The surface this nanobody covers on the large ribosomal subunit protein bL21 from Bacteroidota is made mostly of β-strands, with hydrophobic side chains set among polar ones. Every structure and binding effect described here comes from computation, and none has been measured.

Target: MYVIVEIAGFQYKVYQDRFVYIPRLKQKEGENVTFNRVLLLERSGDVTIGTPFIKKIQVIGKVLSHIKSDKIIVFKKKRRKGYQIKQGHRQKLTKLKIISINME

Starting nanobody: QVQLQESGGGLVQAGGSLRLSCAASGSGFSIILMGWYRQAPGKEREFVATILSGGSTIYADSVKGRFTISRDNAKNTVYLQMNSLKPEDTAVYYCAVRALPDSIPGLVGVYWGQGTQVTVSS

The two are predicted to dock like this:
């Protein structure tokens, strides 16, 4: 079972008990964060797609740490060309553990 | 990254059929799903159909029984067979792909085609 959830304007494929790196959040390490912008649910071959969001699903994440990336990770807009990526820049990220995916 | 090429749109009379295709090219990604959305003048873009990499399909209620989504895995190409077309199916049809780039764990890329016009005359 996984979901695709929108966090900070980006989409993430997430599983319970796994982690993702997302743009830095304001919450402190150890705090839980709830996300309701769920776009897709896959469960045992059954798929639900949101239009735009699936209601009654929430993703609970726990902030594990706030870091700067060791590699160049550029969150850029996809709508136009011409943006020059600055080499050597470290991005501010949050390591987020997915505690649960709740369906009401 | 992912480049999409759509084709197959056009003008057709009500009750007629069209087949849309969308080929995905590029490297450094794993496709999660491919699908179709449409946007009629003055309306928001709406979901039409999607097919997951495992073959599962999902259709909007308004097209069930009339439209069939399929894929050719060897060509990374998705097709939309549109039968029994109605004037309300008139829209720009957009191919959409959700894929995992190799570079960022869990981050999903969303890629859109240029759109192809489908016009259904009464």
């Amino acid at each position: 079972m996984y979901v695709i959830v929108e966090i900070a304007g980006f989409q993430y494929k997430v599983y319970q008990d796994r982690f993702v790196y997302i743009p830095r959040l304001k919450q402190k390490e150890g705090e839980n964060v709830t996300f309701n912008r769920v776009l897709l649910l896959e469960r045992s071959g059954d798929v639900t797609i949101g239009t735009p969001f699936i209601k009654k699903i929430q993703v609970i994440g726990k902030v594990l740490s706030h870091i700067k990336s060791d590699k160049i990770i550029v969150f850029k807009k996809k709508r136009r060309k011409g943006y020059q990526i600055k080499q050597g820049h470290r991005q501010k990220l949050t390591k987020l553990k997915i505690i649960s995916i709740n369906m009401e | 990254q992912v480049q999409l090429q759509e084709s197959g749109g056009g003008l057709v009379q009500a009750g007629g059929s069209l087949r849309l295709s969308c080929a995905a090219s590029g490297s450094g990604f794993s496709i999660i799903l491919m699908g179709w959305y449409r946007q009629a003048p003055g309306k928001e873009r709406e979901f039409v159909a999607t097919i997951l990499s495992g073959g599962s399909t999902i259709y909007a209620d308004s097209v069930k029984g009339r439209f069939t989504i399929s894929r050719d895995n060897a060509k990374n190409t998705v097709y939309l067979q549109m039968n029994s077309l109605k004037p309300e199916d008139t829209a720009v049809y957009y191919c959409a792909v959700r894929a995992l780039p190799d570079s960022i764990p869990g981050l999903v890329g969303v890629y859109w085609g240029q759109g192809t016009q489908v016009t259904v005359s009464s």

Numbering runs sequentially along each chain, without an antibody scheme. Each design is compared with the reference, meaning the best design so far, and its edits carry forward only if it becomes the new reference.

The first design has isoleucine in place of Val108 in CDR3, which is expected to reduce affinity. The valine forms a backbone hydrogen bond with target Gln11 and lies against Gln11, Tyr12 and Lys13. The variant has no reliable pose, so why one extra carbon matters is unclear.

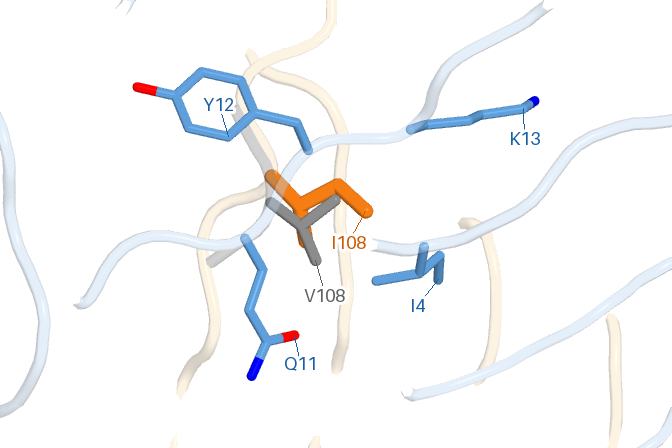
Isoleucine in place of Val108 near target Gln11, Tyr12 and Lys13, with the old side chain gray, the new one orange and target residues blue. Each close-up shows one of several predicted models, with close polar atoms joined by dashes; the text goes by what most predictions agree on, which may be fewer bonds.

Methionine in place of Gly106, also in CDR3, is predicted to impair binding severely. The glycine pairs backbone to backbone with target Lys13, whereas the methionine version cannot be placed with confidence. A long side chain may be hard to accommodate beside that pairing.

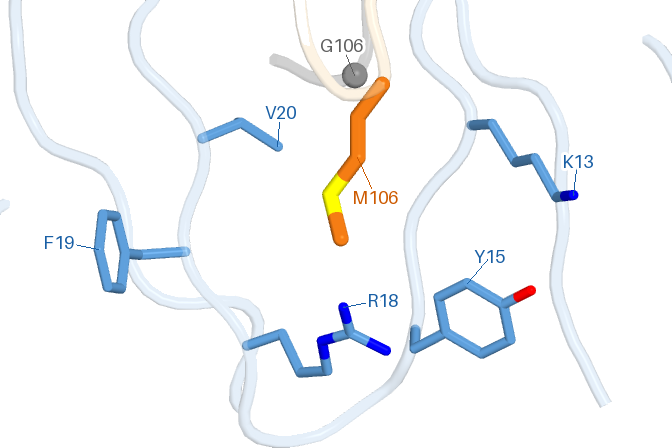
Methionine in place of Gly106, with target Lys13, Tyr15 and Val20.

In CDR2, histidine in place of Leu52 is expected to enhance affinity, and this design becomes the reference. The leucine rests on target Glu42 and Val47. Histidine keeps Val47 and hydrogen-bonds to target Tyr2, plausibly because its ring offers both a packing face and polar nitrogens. The pose also shifts: binder Leu33 reaches target Leu40, binder Thr50 meets Ile49, and framework Phe47 moves from Ile49 to Thr51. Binder Ser56 loses its bond to the target's Gly45 backbone, and binder Ile58 leaves Val47.

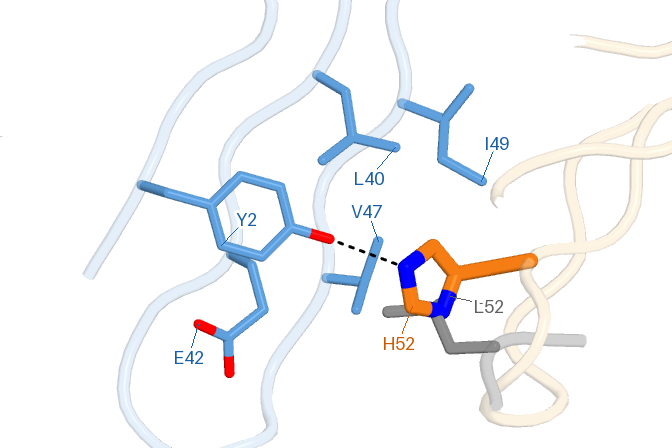
Histidine in place of Leu52, with target Tyr2, Glu42 and Val47.

The next design combines serine in place of Ile32, glutamate in place of Gly106 and tyrosine in place of Leu107. It is expected to hurt badly, and no dependable pose emerges. In the reference, Ile32 in CDR1 covers target Ile4 and Leu107 sits against target Phe10 and Tyr12. More polar replacements may suit these surfaces poorly, though no edit can be singled out.

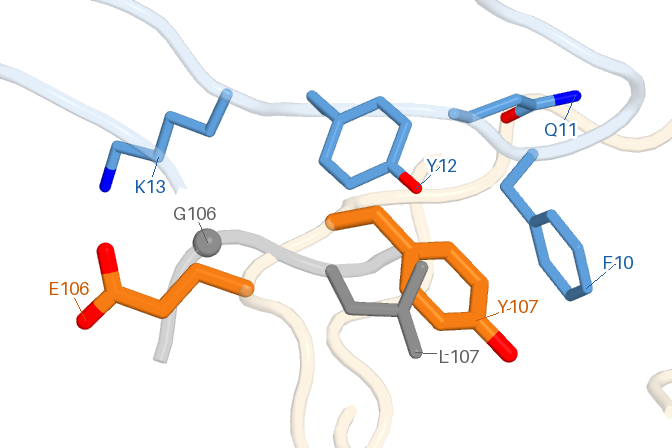
Tyrosine in place of Leu107 and glutamate in place of Gly106, beside target Phe10, Tyr12 and Lys13.

With phenylalanine in place of both Leu33 and Ile58, and arginine in place of Ser56, the design is predicted to impair binding. Arg56 forms a salt bridge with target Asp46 and bonds to the Val47 backbone, while both rings touch target Ile49. However, the pose moves, pulling binder Ile32 off target Ile4 and binder Thr50 off Ile49. Those losses may outweigh the attractive new contacts.

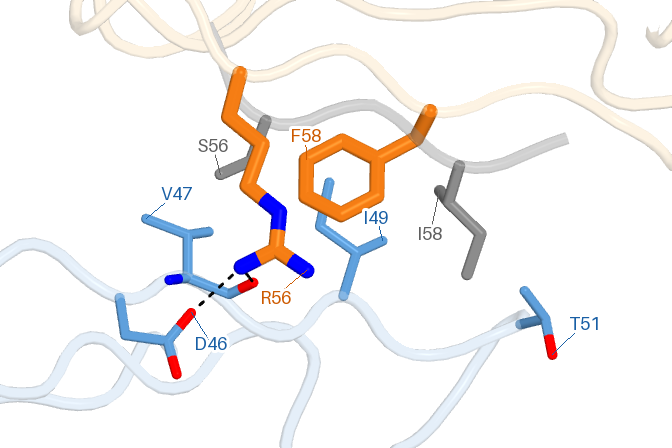
Phenylalanine in place of Ile58 and arginine in place of Ser56, with target Asp46, Val47 and Ile49.

Valine in place of Thr50, glutamate in place of His52 and glutamine in place of Arg98 are together expected to reduce affinity sharply. The binding mode becomes uncertain. Removing the side chains that hydrogen-bond to target Tyr2 and Gln11 in one step is a possible cause.

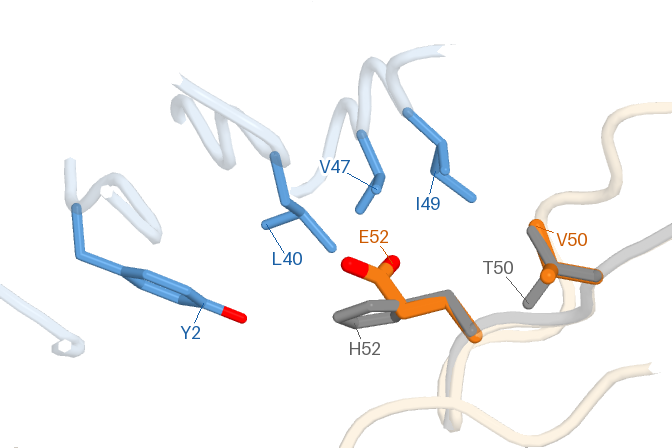
Glutamate in place of His52 and valine in place of Thr50, overlaid on the reference pose near target Tyr2, Val47 and Ile49.

On its own, alanine in place of Leu107 is expected to hurt. It still touches target Tyr12 but no longer reaches Phe10, suggesting that this position needs enough hydrophobic bulk to span both rings.

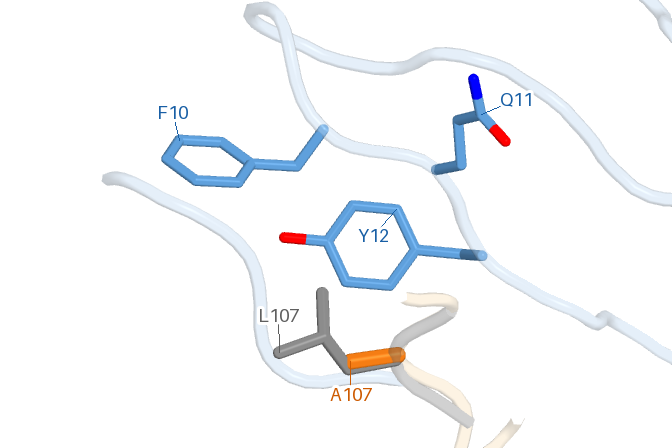
Alanine in place of Leu107, with target Phe10 and Tyr12.

Another design carries lysine in place of Leu33, tryptophan in place of His52, threonine in place of Ser56 and phenylalanine in place of Leu100. It is predicted to impair binding greatly and yields no trustworthy pose. A charge where Leu33 meets target Leu40, or a larger ring beside target Tyr2, could be responsible.

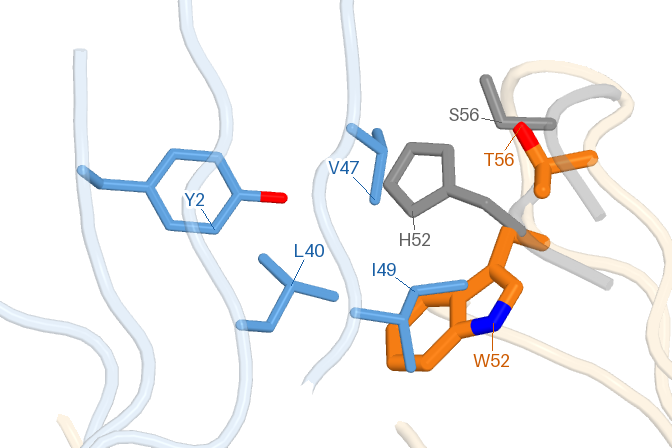
Tryptophan in place of His52 and threonine in place of Ser56, near target Tyr2, Leu40 and Val47.

Aspartate in place of Arg98 in CDR3 is expected to reduce affinity drastically. The arginine hydrogen-bonds to target Gln11, and with aspartate the complex is no longer confidently modelled. A short, oppositely charged side chain probably cannot match arginine's reach or its role as a hydrogen-bond donor.

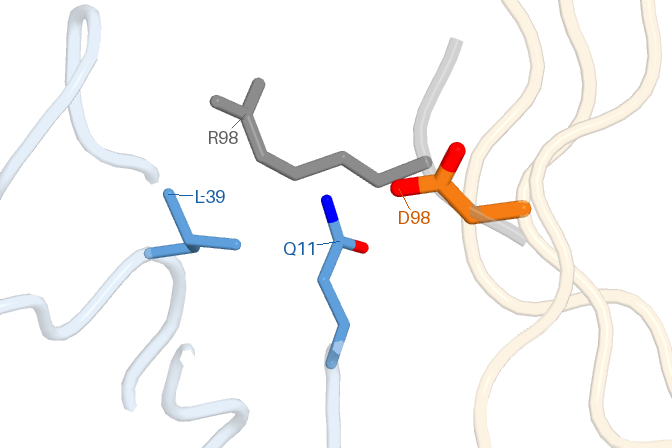
Aspartate in place of Arg98, with target Gln11 and Leu39.

Phenylalanine in place of His52, tryptophan in place of Ile58, threonine in place of Gly106 and isoleucine in place of Val108 are jointly expected to hurt a great deal. The CDR3 backbone bonds survive, and Thr106 reaches target Val20. Phe52 lies on target Leu40 and Val47 but cannot bond to Tyr2. Trp58 trades target Thr51 for Val47 and Thr48, binder Ser56 leaves Val47, and Ile108 lacks the valine's contact with target Lys13. Any of these could contribute.

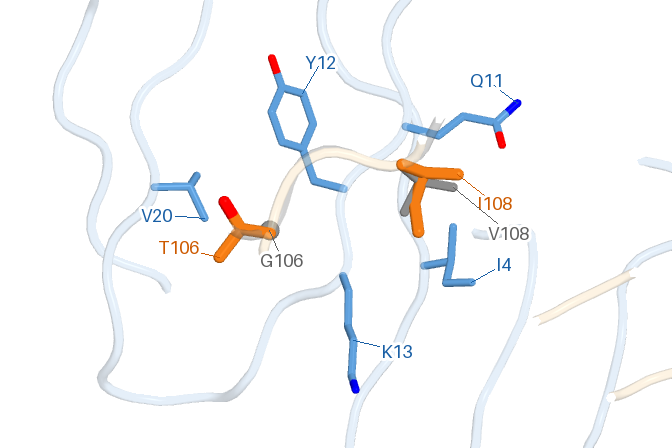
Isoleucine in place of Val108 and threonine in place of Gly106, with target Gln11, Lys13 and Val20.

Valine in place of Ile58, proline in place of Gly106 and phenylalanine in place of Val110 are predicted to improve binding, giving a new reference. Pro106 keeps the backbone bond to target Lys13 and adds packing on Val20, which may be the useful part. Val58 retains target Ile49 and Thr51. Phe110 finds no lasting partner, and binder Leu100 now only grazes Lys13.

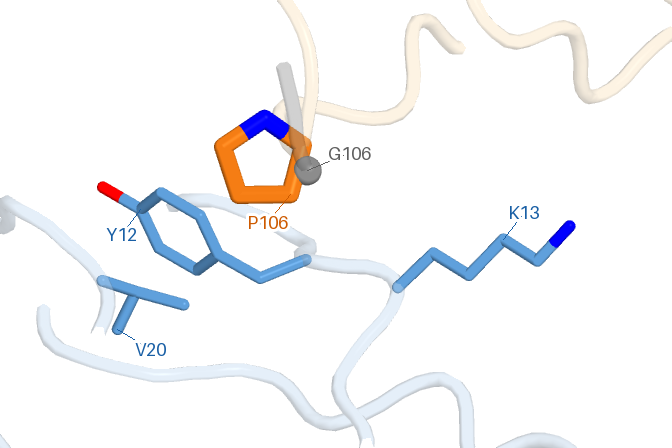
Proline in place of Gly106, with target Tyr12, Lys13 and Val20.

Combining tyrosine in place of Leu33, isoleucine in place of Val58 and arginine in place of Leu100 is expected to reduce affinity steeply. No credible pose remains. Earlier references carry Ile58, so suspicion falls more on a bulky polar ring against target Leu40 and Ile49, or a positive charge near target Lys13.

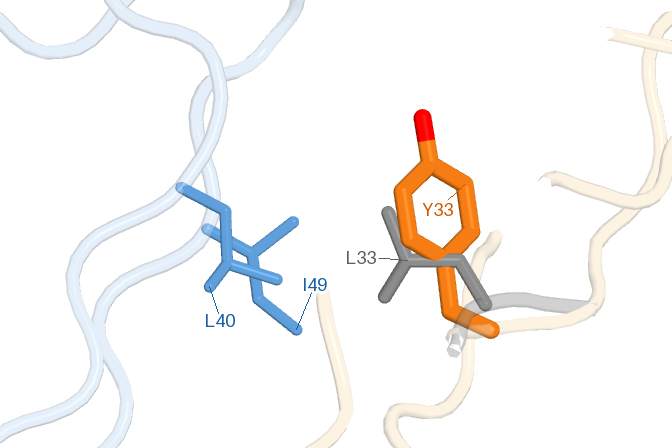
Tyrosine in place of Leu33, overlaid on the reference pose beside target Leu40 and Ile49.

Tyrosine in place of His52, tryptophan in place of Val58 and leucine in place of Arg98 are predicted to impair binding heavily, with the placement again in doubt. Leucine cannot supply arginine's bond to target Gln11, and the larger rings may crowd the surface around target Val47 and Ile49.

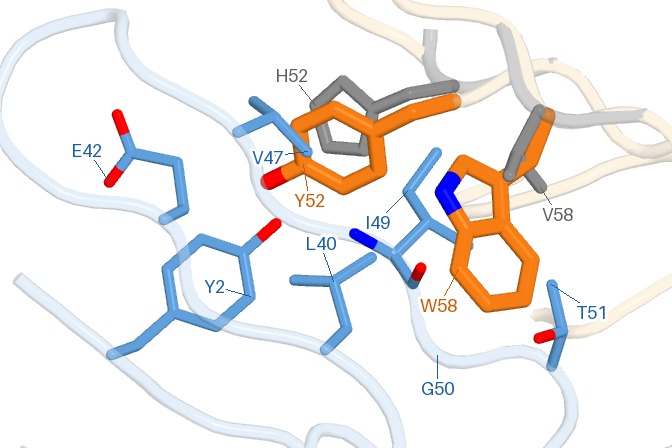
Tyrosine in place of His52 and tryptophan in place of Val58, overlaid on the reference pose near target Tyr2, Val47 and Ile49.

A design with lysine in place of Ser56, asparagine in place of Pro106 and isoleucine in place of Val108 is expected to help, and takes over as the reference. Asn106 preserves proline's contacts, and its side chain adds a hydrogen bond to the target's Lys13 backbone. Lys56 stays against target Val47, while Ile108 keeps the valine's contacts and also touches target Ile4. That same isoleucine is unfavorable alone in the starting nanobody, so its effect may depend on its neighbors.

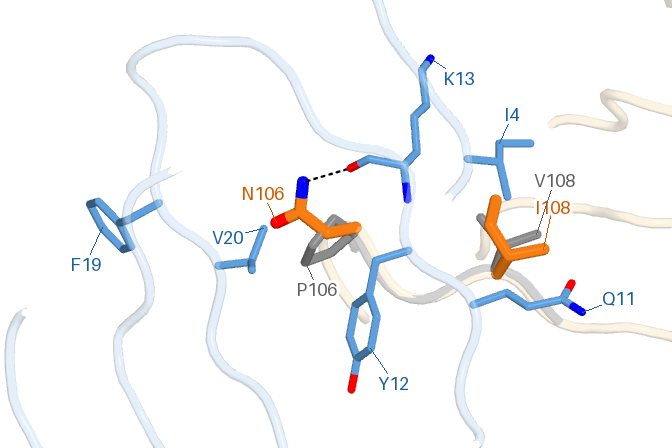
Isoleucine in place of Val108 and asparagine in place of Pro106, with target Ile4, Lys13 and Val20.

Serine in place of Thr50, alanine in place of Val58, glutamine in place of Tyr59 and isoleucine in place of Phe110 are expected to enhance affinity, and the reference changes accordingly. Ala58 still meets target Ile49, Ser50 only brushes it, and Gln59 skims target Thr51. Ile110 settles against target Gln11. Elsewhere, binder Phe47 gains target Pro52, His52 gains Leu40, and Lys56 bonds to the Val47 backbone. Smaller side chains may let CDR2 sit closer, though these edits are not tested separately.

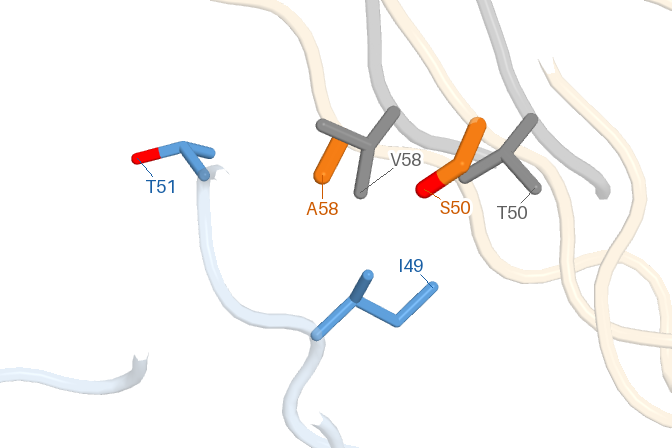
Alanine in place of Val58 and serine in place of Thr50, with target Ile49 and Thr51.

Phenylalanine in place of Thr57, isoleucine in place of Asn106, leucine in place of Ile108 and serine in place of Ile110 are predicted to impair binding. Ile106 keeps only its backbone bond, and Leu108 lets go of target Lys13. Phe57, like the threonine, hardly reaches target Ile49. Ser110 does hydrogen-bond to target Gln11, but that apparently cannot offset the damage: binder Ile32 also loses target Ile4, and His52 and Lys56 lose their hydrogen bonds.

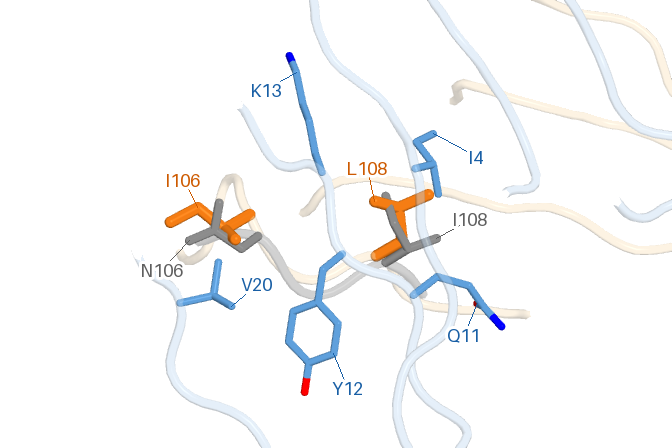
Leucine in place of Ile108 and isoleucine in place of Asn106, with target Gln11, Lys13 and Val20.

Tryptophan in place of Arg98, glutamate in place of Asp102 and histidine in place of Gly109 are expected to hurt. Trp98 keeps the arginine's packing on target Leu39 but lacks its bond to Gln11, a likely cost. Positions 102 and 109 make no stable contact before or after. Binder Leu33 also slips off target Leu40, and Ile108 off Lys13.

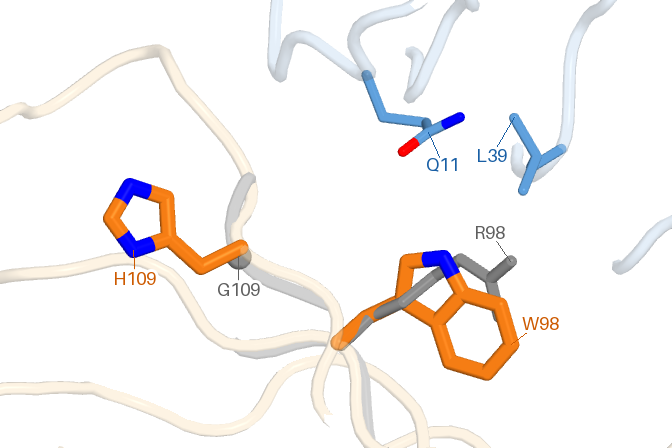
Tryptophan in place of Arg98 and histidine in place of Gly109, with target Gln11 and Leu39.

Tyrosine in place of Gln59, tryptophan in place of Arg98 and glycine in place of Asn106 are expected to reduce affinity substantially. Trp98 touches target Ile4 and Leu39 but again misses the Gln11 bond. Gly106 gives up both target Val20 and the side-chain bond to Lys13, while Tyr59 stays peripheral. Binder Leu33, Phe47 and Lys56 also lose their hold on target Leu40, Pro52 and the Val47 backbone, respectively, suggesting that the whole interface loosens.

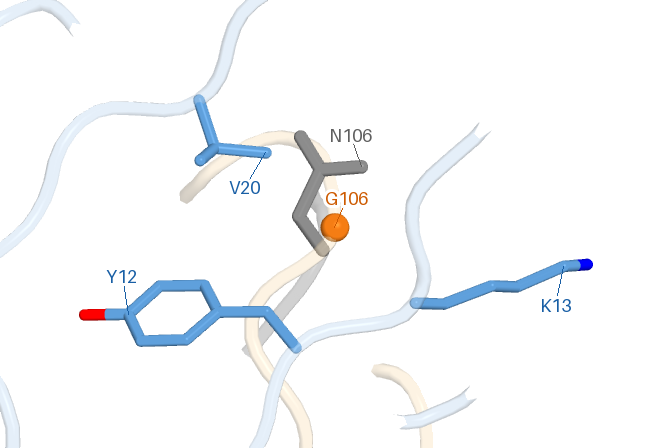
Glycine in place of Asn106, with target Tyr12, Lys13 and Val20.

The best design overall carries Ser50, His52, Lys56, Ala58, Gln59, Asn106, Ile108 and Ile110. Its interface is confidently modelled, and it is predicted to bind far better than the starting nanobody.

Final nanobody: QVQLQESGGGLVQAGGSLRLSCAASGSGFSIILMGWYRQAPGKEREFVASIHSGGKTAQADSVKGRFTISRDNAKNTVYLQMNSLKPEDTAVYYCAVRALPDSIPNLIGIYWGQGTQVTVSS

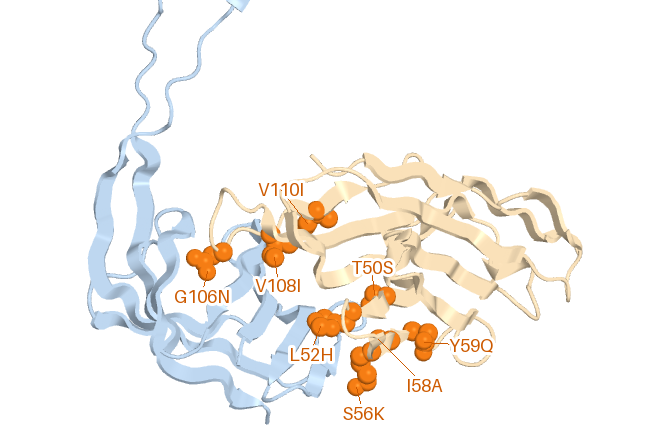
The whole final complex, with the target pale blue, the nanobody pale orange and side chains that differ from the start as orange spheres.

For this target, the predictions favor a CDR3 whose positions 106 and 108 pair with the backbone of target Lys13 and Gln11. Asparagine suits 106, leucine at 107 spans target Phe10 and Tyr12, and isoleucine fits 108 in the final setting. Arg98 and Ile110 both engage target Gln11, and binder Ile32 and Leu33 provide aliphatic cover for target Ile4, Leu40 and Ile49. In CDR2, the favored arrangement is His52 bonding to target Tyr2, Lys56 along Val47, and small residues at 50 and 58 near Ile49, with framework Phe47 on target Thr51 and Pro52.

The predictions argue against replacing Arg98, trimming Leu107 to alanine or putting methionine at 106. Designs that swap out His52 or bring aromatic rings to 33 or 58 also fare poorly, although those edits always appear alongside others.